# Side-chain substitutions in a minibinder for a Collinsella glycosyltransferase

The target is a glycosyltransferase family 4 protein from Collinsella aerofaciens: MLTLFASREILSRFPDTKIVFGGDGEVEKNKSLAAELGIAERCEFHGWVAGAEREELFERAAVYCLPSKNEGLPMSVLEAMARGIPTVATPVGGIPQVINDGVDGVLIPVDNHQALAVALNHLLESSELRKEMGTLARKKILSSFDINLLLSEILGIYCNATSGN

The starting binder has 90 residues: SNSPEEMLKVILKQIERMDDEFIEQVFDLIFVLLKFSEDLEKVLEILENYLKEIKKFMDETKDKKAKEQAKVLYNIVLEKYEEVKKEIAQ

In silico complex, binder last:
Amino acid sequence: MLTLFASREILSRFPDTKIVFGGDGEVEKNKSLAAELGIAERCEFHGWVAGAEREELFERAAVYCLPSKNEGLPMSVLEAMARGIPTVATPVGGIPQVINDGVDGVLIPVDNHQALAVALNHLLESSELRKEMGTLARKKILSSFDINLLLSEILGIYCNATSGN
Amino acid sequence: SNSPEEMLKVILKQIERMDDEFIEQVFDLIFVLLKFSEDLEKVLEILENYLKEIKKFMDETKDKKAKEQAKVLYNIVLEKYEEVKKEIAQ
């Protein structure tokens, strides 16, 4: 997984960092790779998380990361932004419509773990940058975003994915 | 509009097309929006109104799938309502 390769570089500079995975896709493959890379002790694999557990994970997050190849408009990005958590993501699907690169989040190229590591290092180096970016992200989502249009777009993407289009 | 009432109406209008996981994700987002926009007492009031409106929808809908999925939403909202209620009582 692209995130595990970037995480090894991050941990050389920030060895106390926890790498938290929420989701149940390819968990055993990613656990094996984390062990092979020698970073398993810093990784947490929580599977699918919701409710209070999800809230707890976000509350302790310094940065949210979604370096996917293919997305509609992931609700996890919107949630991270609303919580004031700086987000690093790829410019796919609806993500470019919500993140202004360098302002309220960071956009990195698809399939580029080196760019991911650079972005994460940059954010981990400066709590002020994280606070500024997080504040702007929260402001955008809480005051500027039309949730009704967003929900309609998310539902449209959801229905297309389940129909096999 | 981003009113809490309109957010719920948008969800209920399409609830039969949502699986349980998606319903949880959508409500988690709405709860975060409420939590960071309102004080806890107002959040509790909004969640109470949500429970009333979902129950009304469940009683009125003839679509069996919509009723099932509205019940899923009801239980998720109830859990958060009780959680916020406890927090205020402290």
């Amino acid at each position: 997984m692209l995130t595990l390769f970037a995480s090894r570089e991050i941990l050389s500079r920030f060895p106390d960092t926890k790498i938290v995975f929420g989701g149940d896709g390819e968990v055993e493959k990613n656990k094996s790779l984390a062990a092979e890379l020698g970073i398993a002790e810093r990784c947490e694999f929580h599977g699918w998380v919701a409710g209070a557990e999800r809230e707890e994970l976000f509350e302790r997050a310094a940065v949210y990361c979604l370096p996917s190849k293919n997305e509609g408009l992931p609700m996890s990005v919107l949630e991270a932004m609303a919580r004031g958590i700086p987000t690093v993501a790829t410019p796919v699907g609806g993500i470019p419509q919500v993140i202004n690169d360098g302002v309220d989040g960071v956009l990195i190229p698809v399939d580029n773990h080196q760019a991911l590591a650079v972005a994460l290092n940059h954010l981990l180096e400066s709590s002020e940058l994280r606070k500024e970016m997080g504040t702007l992200a929260r402001k955008k989502i809480l005051s500027s975003f039309d949730i009704n249009l967003l929900l309609s777009e998310i539902l449209g993407i959801y229905c297309n994915a389940t129909s096999g289009n | 509009s981003n009113s809490p009432e309109e957010m719920l109406k948008v969800i209920l209008k399409q609830i039969e097309r949502m699986d349980d996981e998606f319903i949880e994700q959508v409500f988690d987002l709405i709860f975060v929006l409420l939590k960071f926009s309102e004080d806890l007492e107002k959040v509790l009031e909004i969640l109470e109104n949500y429970l009333k409106e979902i129950k009304k929808f469940m009683d009125e809908t003839k679509d069996k799938k919509a009723k099932e999925q509205a019940k899923v939403l009801y239980n998720i909202v109830l859990e958060k309502y009780e959680e916020v209620k406890k927090e205020i009582a402290q």

The target site is largely helical. It includes nonpolar residues (Met75, Leu78, Leu142, Phe145, Ile147, Leu150, Leu151, Ile154 and Leu155) and charged ones (Arg54, Glu55, Glu59, Glu79, Arg83 and Arg138). All structures and effects on binding described here are computed rather than measured.

Each variant is built from, and compared with, the running best. Initially this is the starting binder, which has no reliably modelled position on the target.

1. Glu21Arg, Leu29Glu and Leu33Tyr alter the binder's second helix, where no contacts can yet be assigned. Predicted affinity afterward stands below that of the running best. The placement remains uncertain, so contacts offer no explanation, and the substitutions are dropped.

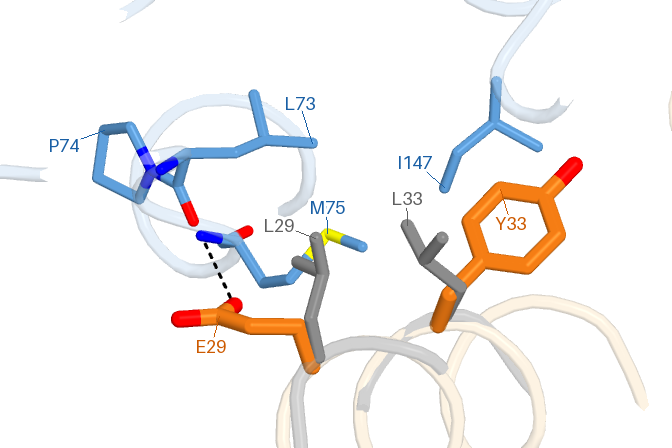
Leu29Glu and Leu33Tyr, binders superposed, near target Leu73, Pro74, Met75 and Ile147, with old side chains gray, new ones orange and target residues blue. In every panel, a dashed line is a polar contact in that particular model; some don't hold up in repeat predictions, and the text doesn't count them.

2. Asn2Lys, near the binder's amino terminus, accompanies Gln14Val and Arg17Tyr in helix 1; none of the original residues has a known partner. Together they are expected to lower affinity. Again no dependable complex emerges to show why, and the starting binder stays.

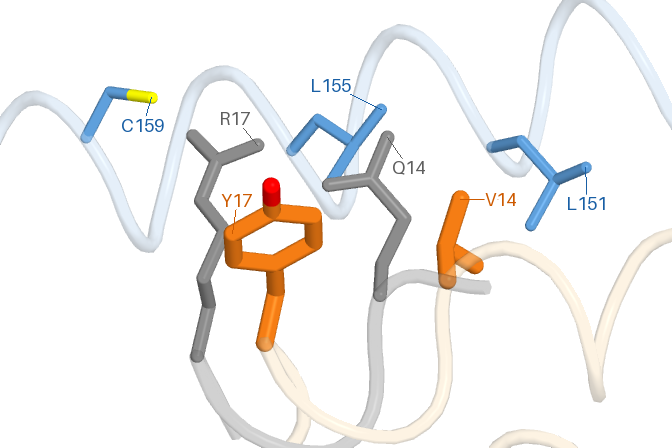
Arg17Tyr and Gln14Val near target Leu151, Leu155 and Cys159.

3. Gln14Phe alone replaces the same unplaced glutamine. Carrying it, the binder is predicted to attach more firmly, and becomes the running best. Phe14 lies against target Leu155 and Cys159. A long side chain with ample nonpolar surface probably gives helix 1 a foothold there.

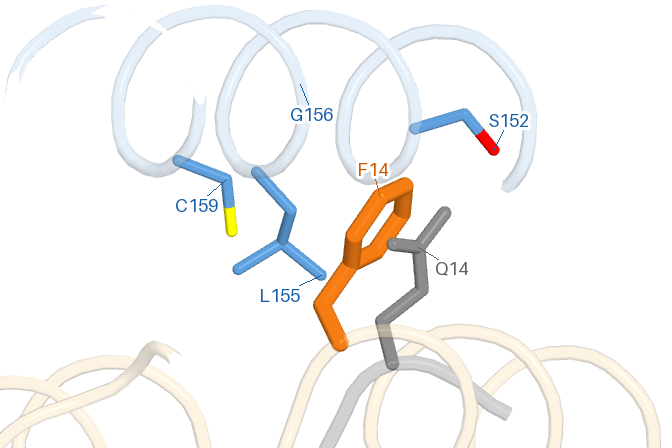
Gln14Phe beside target Ser152, Leu155, Gly156 and Cys159.

4. Phe22Asp, Leu33Met and Phe36Pro span helix 2 and the following loop. Binder Phe22 touches target Met75, Ile154 and Leu155; Leu33 grazes Ala82, Ile141 and Leu142; and Phe36 rests on Arg83, Arg138 and Leu142. The modelled interface afterward is plausibly less stable, and the variant is discarded. Its placement becomes uncertain, perhaps because two aromatic contacts vanish and a carboxylate faces nonpolar residues.

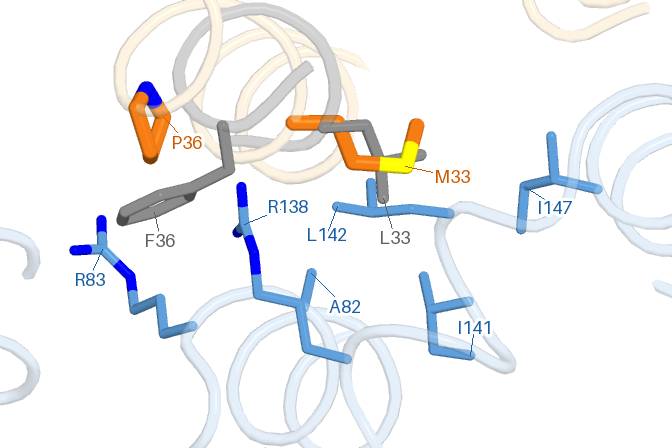
Leu33Met and Phe36Pro near target Ala82, Arg83, Arg138, Ile141, Leu142 and Ile147.

5. Met7Trp and Val10Asn in helix 1 join Phe22Ile and Phe36Tyr. Binder Met7 grazes target Ile147, Val10 touches Leu151, and both phenylalanines sit as just described. Predicted affinity is seemingly higher, and all four are kept. Trp7 covers target Phe145 and Ile147, Asn10 meets Ile147, Ile22 retains Ile154, and Tyr36 preserves its predecessor's contacts. The larger ring at position 7 may help, but no substitution is tested separately.

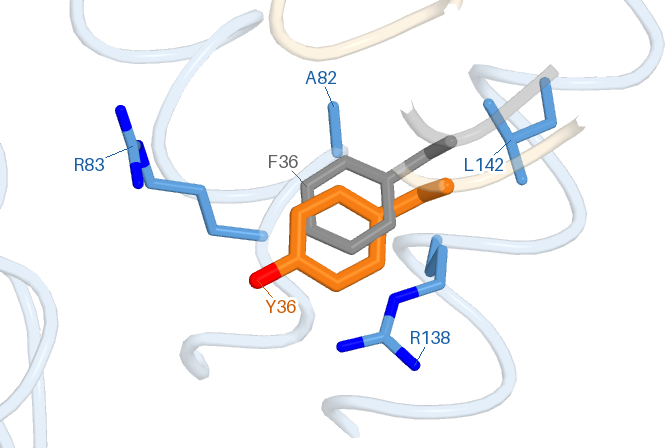
Phe36Tyr beside target Ala82, Arg83, Arg138 and Leu142.

6. Ile11Val, Val26Glu and Leu33Met affect the first two helices. Binder Ile11 contacts target Ile147, Val26 brushes Met75 and Ile154, and Leu33 now sits against Leu142 and Phe145. The set makes the binder bind far worse in the prediction, and is dropped. No reliable placement survives. Burying the charge of Glu26 is a likely cost, though the other two substitutions may contribute.

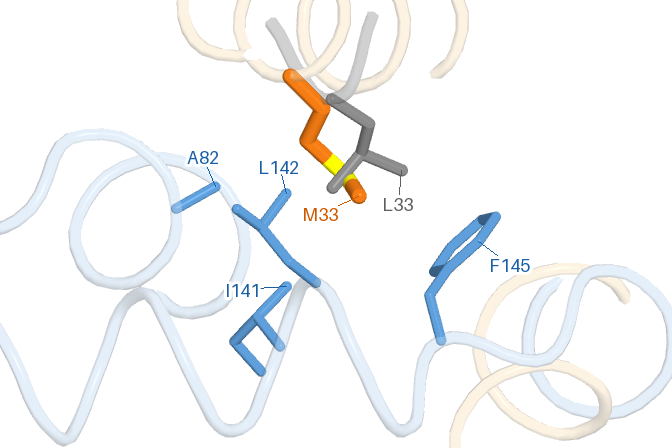
Leu33Met, binders superposed, near target Ala82, Ile141, Leu142 and Phe145.

7. Glu21Arg is now tried alone, at a helix 2 position with no persistent target contact. Predicted affinity stands above that of the running best, and the arginine is kept. Arg21 forms a salt bridge with target Asp24 and lies against Trp48. Binder Glu24 gains a hydrogen bond to Trp48 and contact with Ala50, while Gln25 also reaches Trp48. Reversing the charge apparently suits the acidic neighbor, a benefit that the companion substitutions may have masked in variant 1.

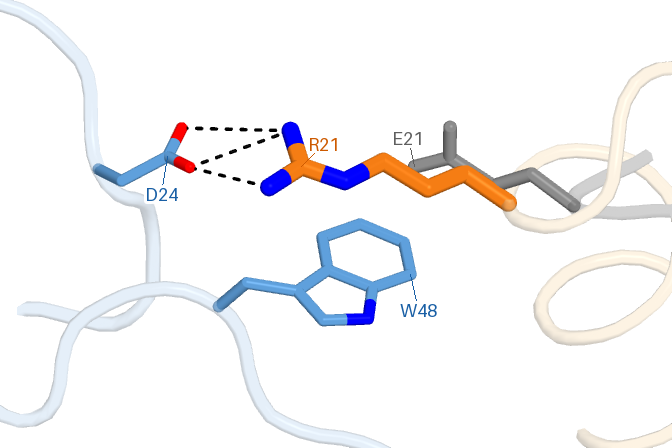
Glu21Arg beside target Asp24 and Trp48.

8. Phe14Lys, Asp28Asn and Val32Ala come next. Binder Phe14 now touches target Ile157. In helix 2, Asp28 forms a salt bridge with target Arg54 and a hydrogen bond to the Gly51 backbone, while Val32 contacts Ala82 and Arg83. The combination is expected to lower affinity sharply, and is discarded. The binder shifts, none of the new residues holds a steady contact, and Arg21 loses both partners. Giving up three footholds at once may be too much for this arrangement.

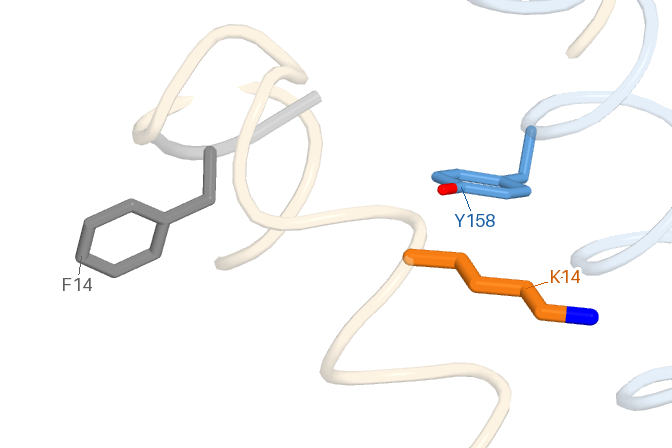
Phe14Lys, binders superposed, near target Tyr158.

9. Asn2Phe, Trp7Phe, Arg21Tyr and Gln25Glu alter both contacting helices and the amino terminus. Binder Asn2 grazes target Phe145, Trp7 covers Phe145 and Ile147, Arg21 engages Asp24 and Trp48, and Gln25 touches Trp48 and Met75. Carrying all four, the binder is predicted to attach much less firmly, so none is kept. Its position becomes undefined. The smaller ring at 7 and the lost positive charge at 21 are both possible causes.

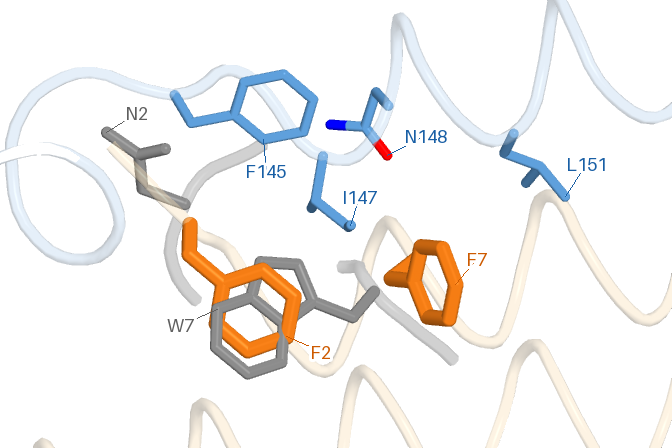
Trp7Phe and Asn2Phe near target Phe145, Ile147, Asn148 and Leu151.

10. Glu87Lys reverses a charge in binder helix 4 that has no steady partner on the target. The modelled interface is plausibly about as stable as before, and the running best is unchanged. The lysine finds no partner either, which probably explains the indifference.

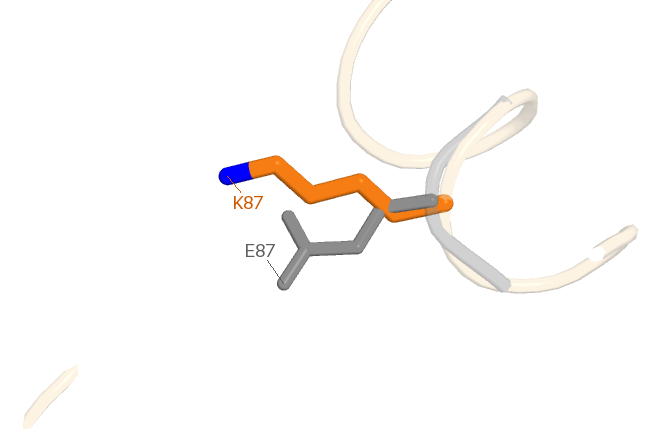
Glu87Lys, with no target residue close enough to draw.

11. Asp28Asn and Glu87Lys are combined with Glu83Ile in helix 4. Binder Asp28 holds target Arg54 and Gly51, Glu83 skims Ala52, and Glu87 is free. Computed affinity is seemingly higher, and all three are carried forward. Asn28 still touches target Arg54 without the salt bridge, Ile83 rests on Gly51, and Lys87 now pairs with Glu59. Binder Leu29 trades target Glu79 for Met75 and Phe145, and Val32 gains Glu79, while the Glu24 contact with target Ala50 and the Gln25 contact with Trp48 lapse. Removing three acidic groups may let the binder settle nearer the target's glutamates, although Glu87Lys alone did not suffice.

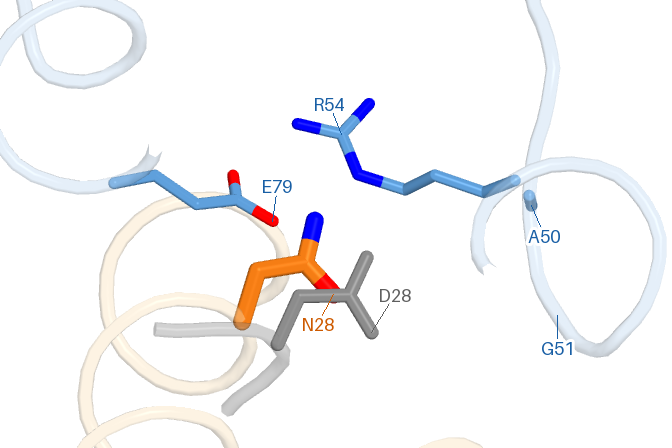
Asp28Asn beside target Ala50, Gly51, Arg54 and Glu79.

12. Arg17Lys exchanges basic residues in helix 1, where the arginine only brushes target Leu155. By prediction, it makes the binder bind about the same, and it is not adopted. Lys17 keeps both the charge and the glancing contact, so little appears to change.

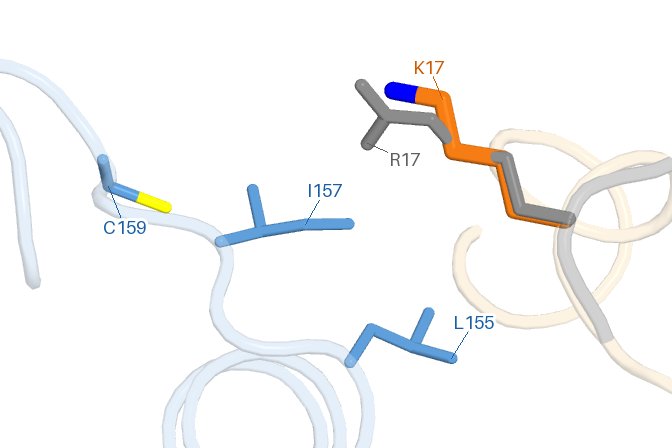
Arg17Lys near target Leu155, Ile157 and Cys159.

13. Phe14Lys, Arg17Lys and Val32Ala are applied together. Binder Phe14 rests on target Leu155, Arg17 brushes it, and Val32 touches Glu79, Ala82 and Arg83. Predicted affinity stands above that of the running best, and the set is kept. Lys14 lies along target Leu151 and Leu155, presumably using its hydrocarbon stem; Lys17 grazes Leu155 and Ile157; and Ala32 retains Arg83. Binder Met18 and Val26 gain target Leu151, and Leu29 gains Leu150, suggesting a closer fit. Phe14Lys and Val32Ala both appeared in variant 8, so their effect seems to depend on the surrounding sequence.

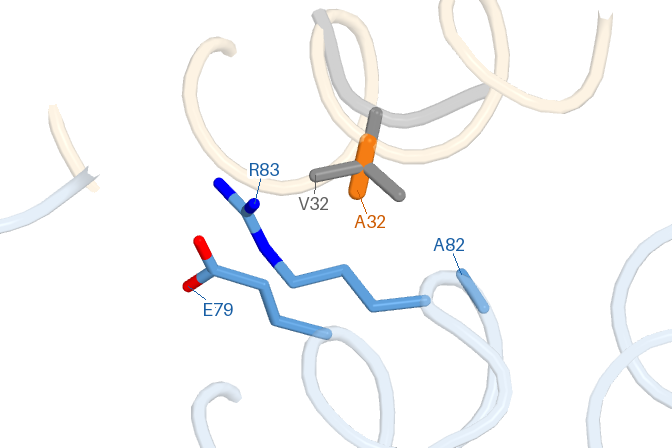
Val32Ala beside target Glu79, Ala82 and Arg83.

14. Arg21Glu restores the original residue at a position that no longer makes a steady target contact. It is expected to lower affinity greatly, and the arginine stays. The complex loses its defined arrangement, which direct contacts do not explain. Longer-range repulsion from acidic target residues such as Asp24 would fit both this result and variant 7.

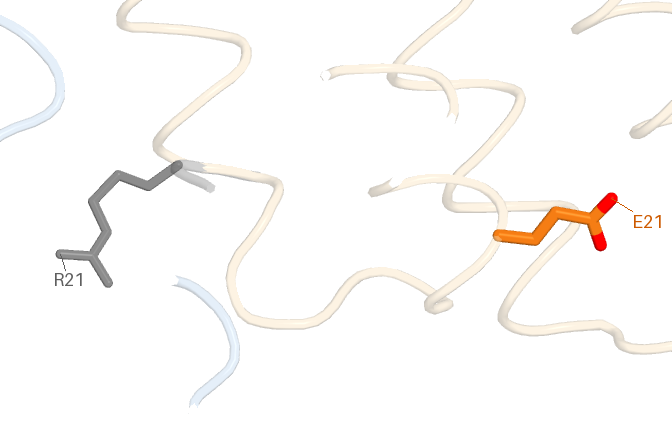
Arg21Glu, binders superposed, with no target residue close enough to draw.

15. Glu6Lys in helix 1 and Lys67Arg in helix 4 accompany Arg21Glu. Of the old residues, only Glu6 reaches the target, grazing Ile147. Carrying these, the binder is predicted to attach far less firmly, and the variant is dropped. It cannot be placed reliably. Arg21Glu alone could account for this, so little is learned about the other two.

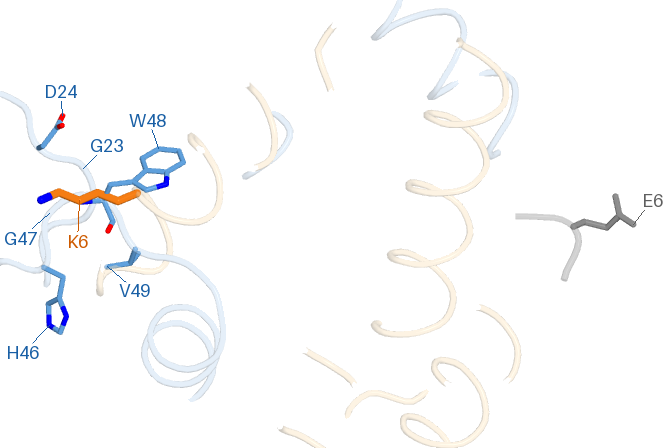
Glu6Lys, binders superposed, near target Gly23, Asp24, His46, Gly47, Trp48 and Val49.

16. Glu5Lys and Glu6Lys in helix 1 join Asp19Ser in the next loop. Binder Glu6 grazes target Ile147, and the others have no steady partner. The modelled interface is plausibly much less stable, and none is kept. The binder moves: Lys6 brushes target Gln97, and Leu8, Leu12 and Ile15 meet target Phe145, Glu153 and Ile157, respectively. Binder Trp7, Asn10 and Ile11 all lose Ile147. The large change in charge may favor this different placement.

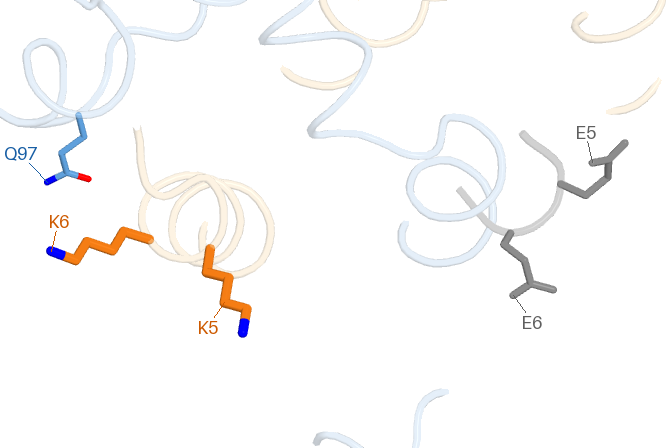
Glu6Lys and Glu5Lys, binders superposed, with target Gln97.

17. Leu33Tyr alters a helix 2 residue nestled against target Ala82, Leu142 and Phe145. Predicted affinity is seemingly far lower, and leucine is retained. Tyr33 still touches Leu142 and Phe145 but loses Ala82, and binder Ile22 parts from target Leu155. The pocket probably suits leucine's compact, branched shape, with the longer ring disturbing how the helix sits.

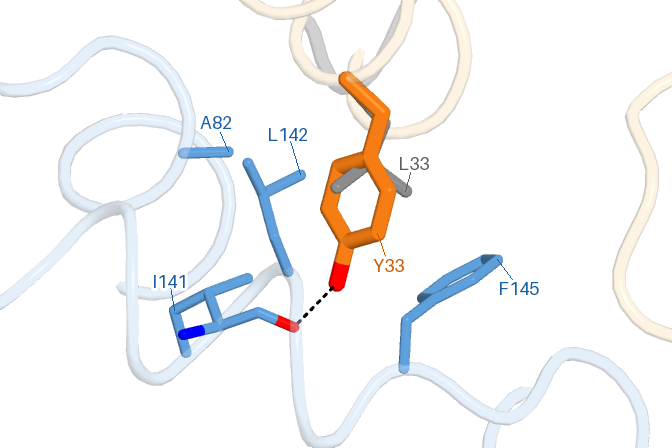
Leu33Tyr beside target Ala82, Ile141, Leu142 and Phe145.

The best design overall is variant 13, which has a confidently modelled interface and is predicted to bind far better than the starting binder: SNSPEEWLKNILKKIEKMDDRIIEQVFNLIFALLKYSEDLEKVLEILENYLKEIKKFMDETKDKKAKEQAKVLYNIVLEKYEIVKKKIAQ

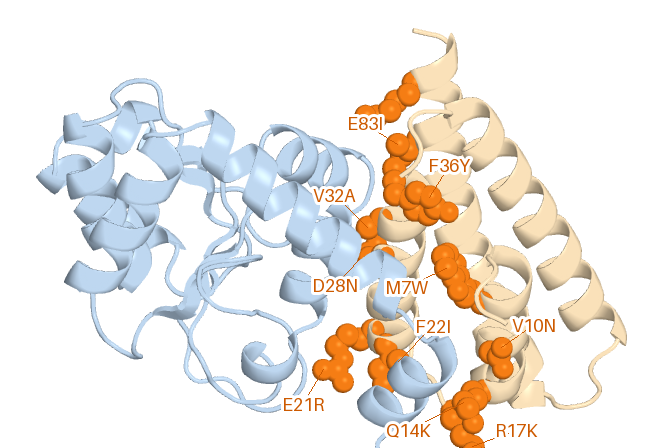
The final complex, with the target pale blue, the binder pale orange and side chains that differ from the start as orange spheres.

The predictions favor a mostly nonpolar center. Binder Trp7, Asn10 and Ile11 gather around target Ile147, while Met18, Ile22, Val26, Leu29 and Ile30 cover the surface formed by target Met75, Leu78, Phe145, Leu150, Leu151, Ile154 and Leu155. Binder position 14 accepts a long side chain, phenylalanine or, in a suitable background, lysine. Position 33 favors leucine over tyrosine, and an aromatic residue at 36 lies against target Arg138 and Leu142.

At the rim, the predictions favor positive charge facing the target's acids. Binder Lys35, Lys80 and Lys87 pair with target Glu55, Glu59 or both, while Ile83 covers target Gly51 and Ala52. Arginine at binder position 21 is strongly preferred to glutamate, even without a persistent contact.

The predictions disfavor tyrosine at binder position 33 and glutamate at 21. With less certainty, because the substitutions came in groups, they also disfavor acidic residues at 22, 26 and 29, proline at 36, and lysines at 5 and 6.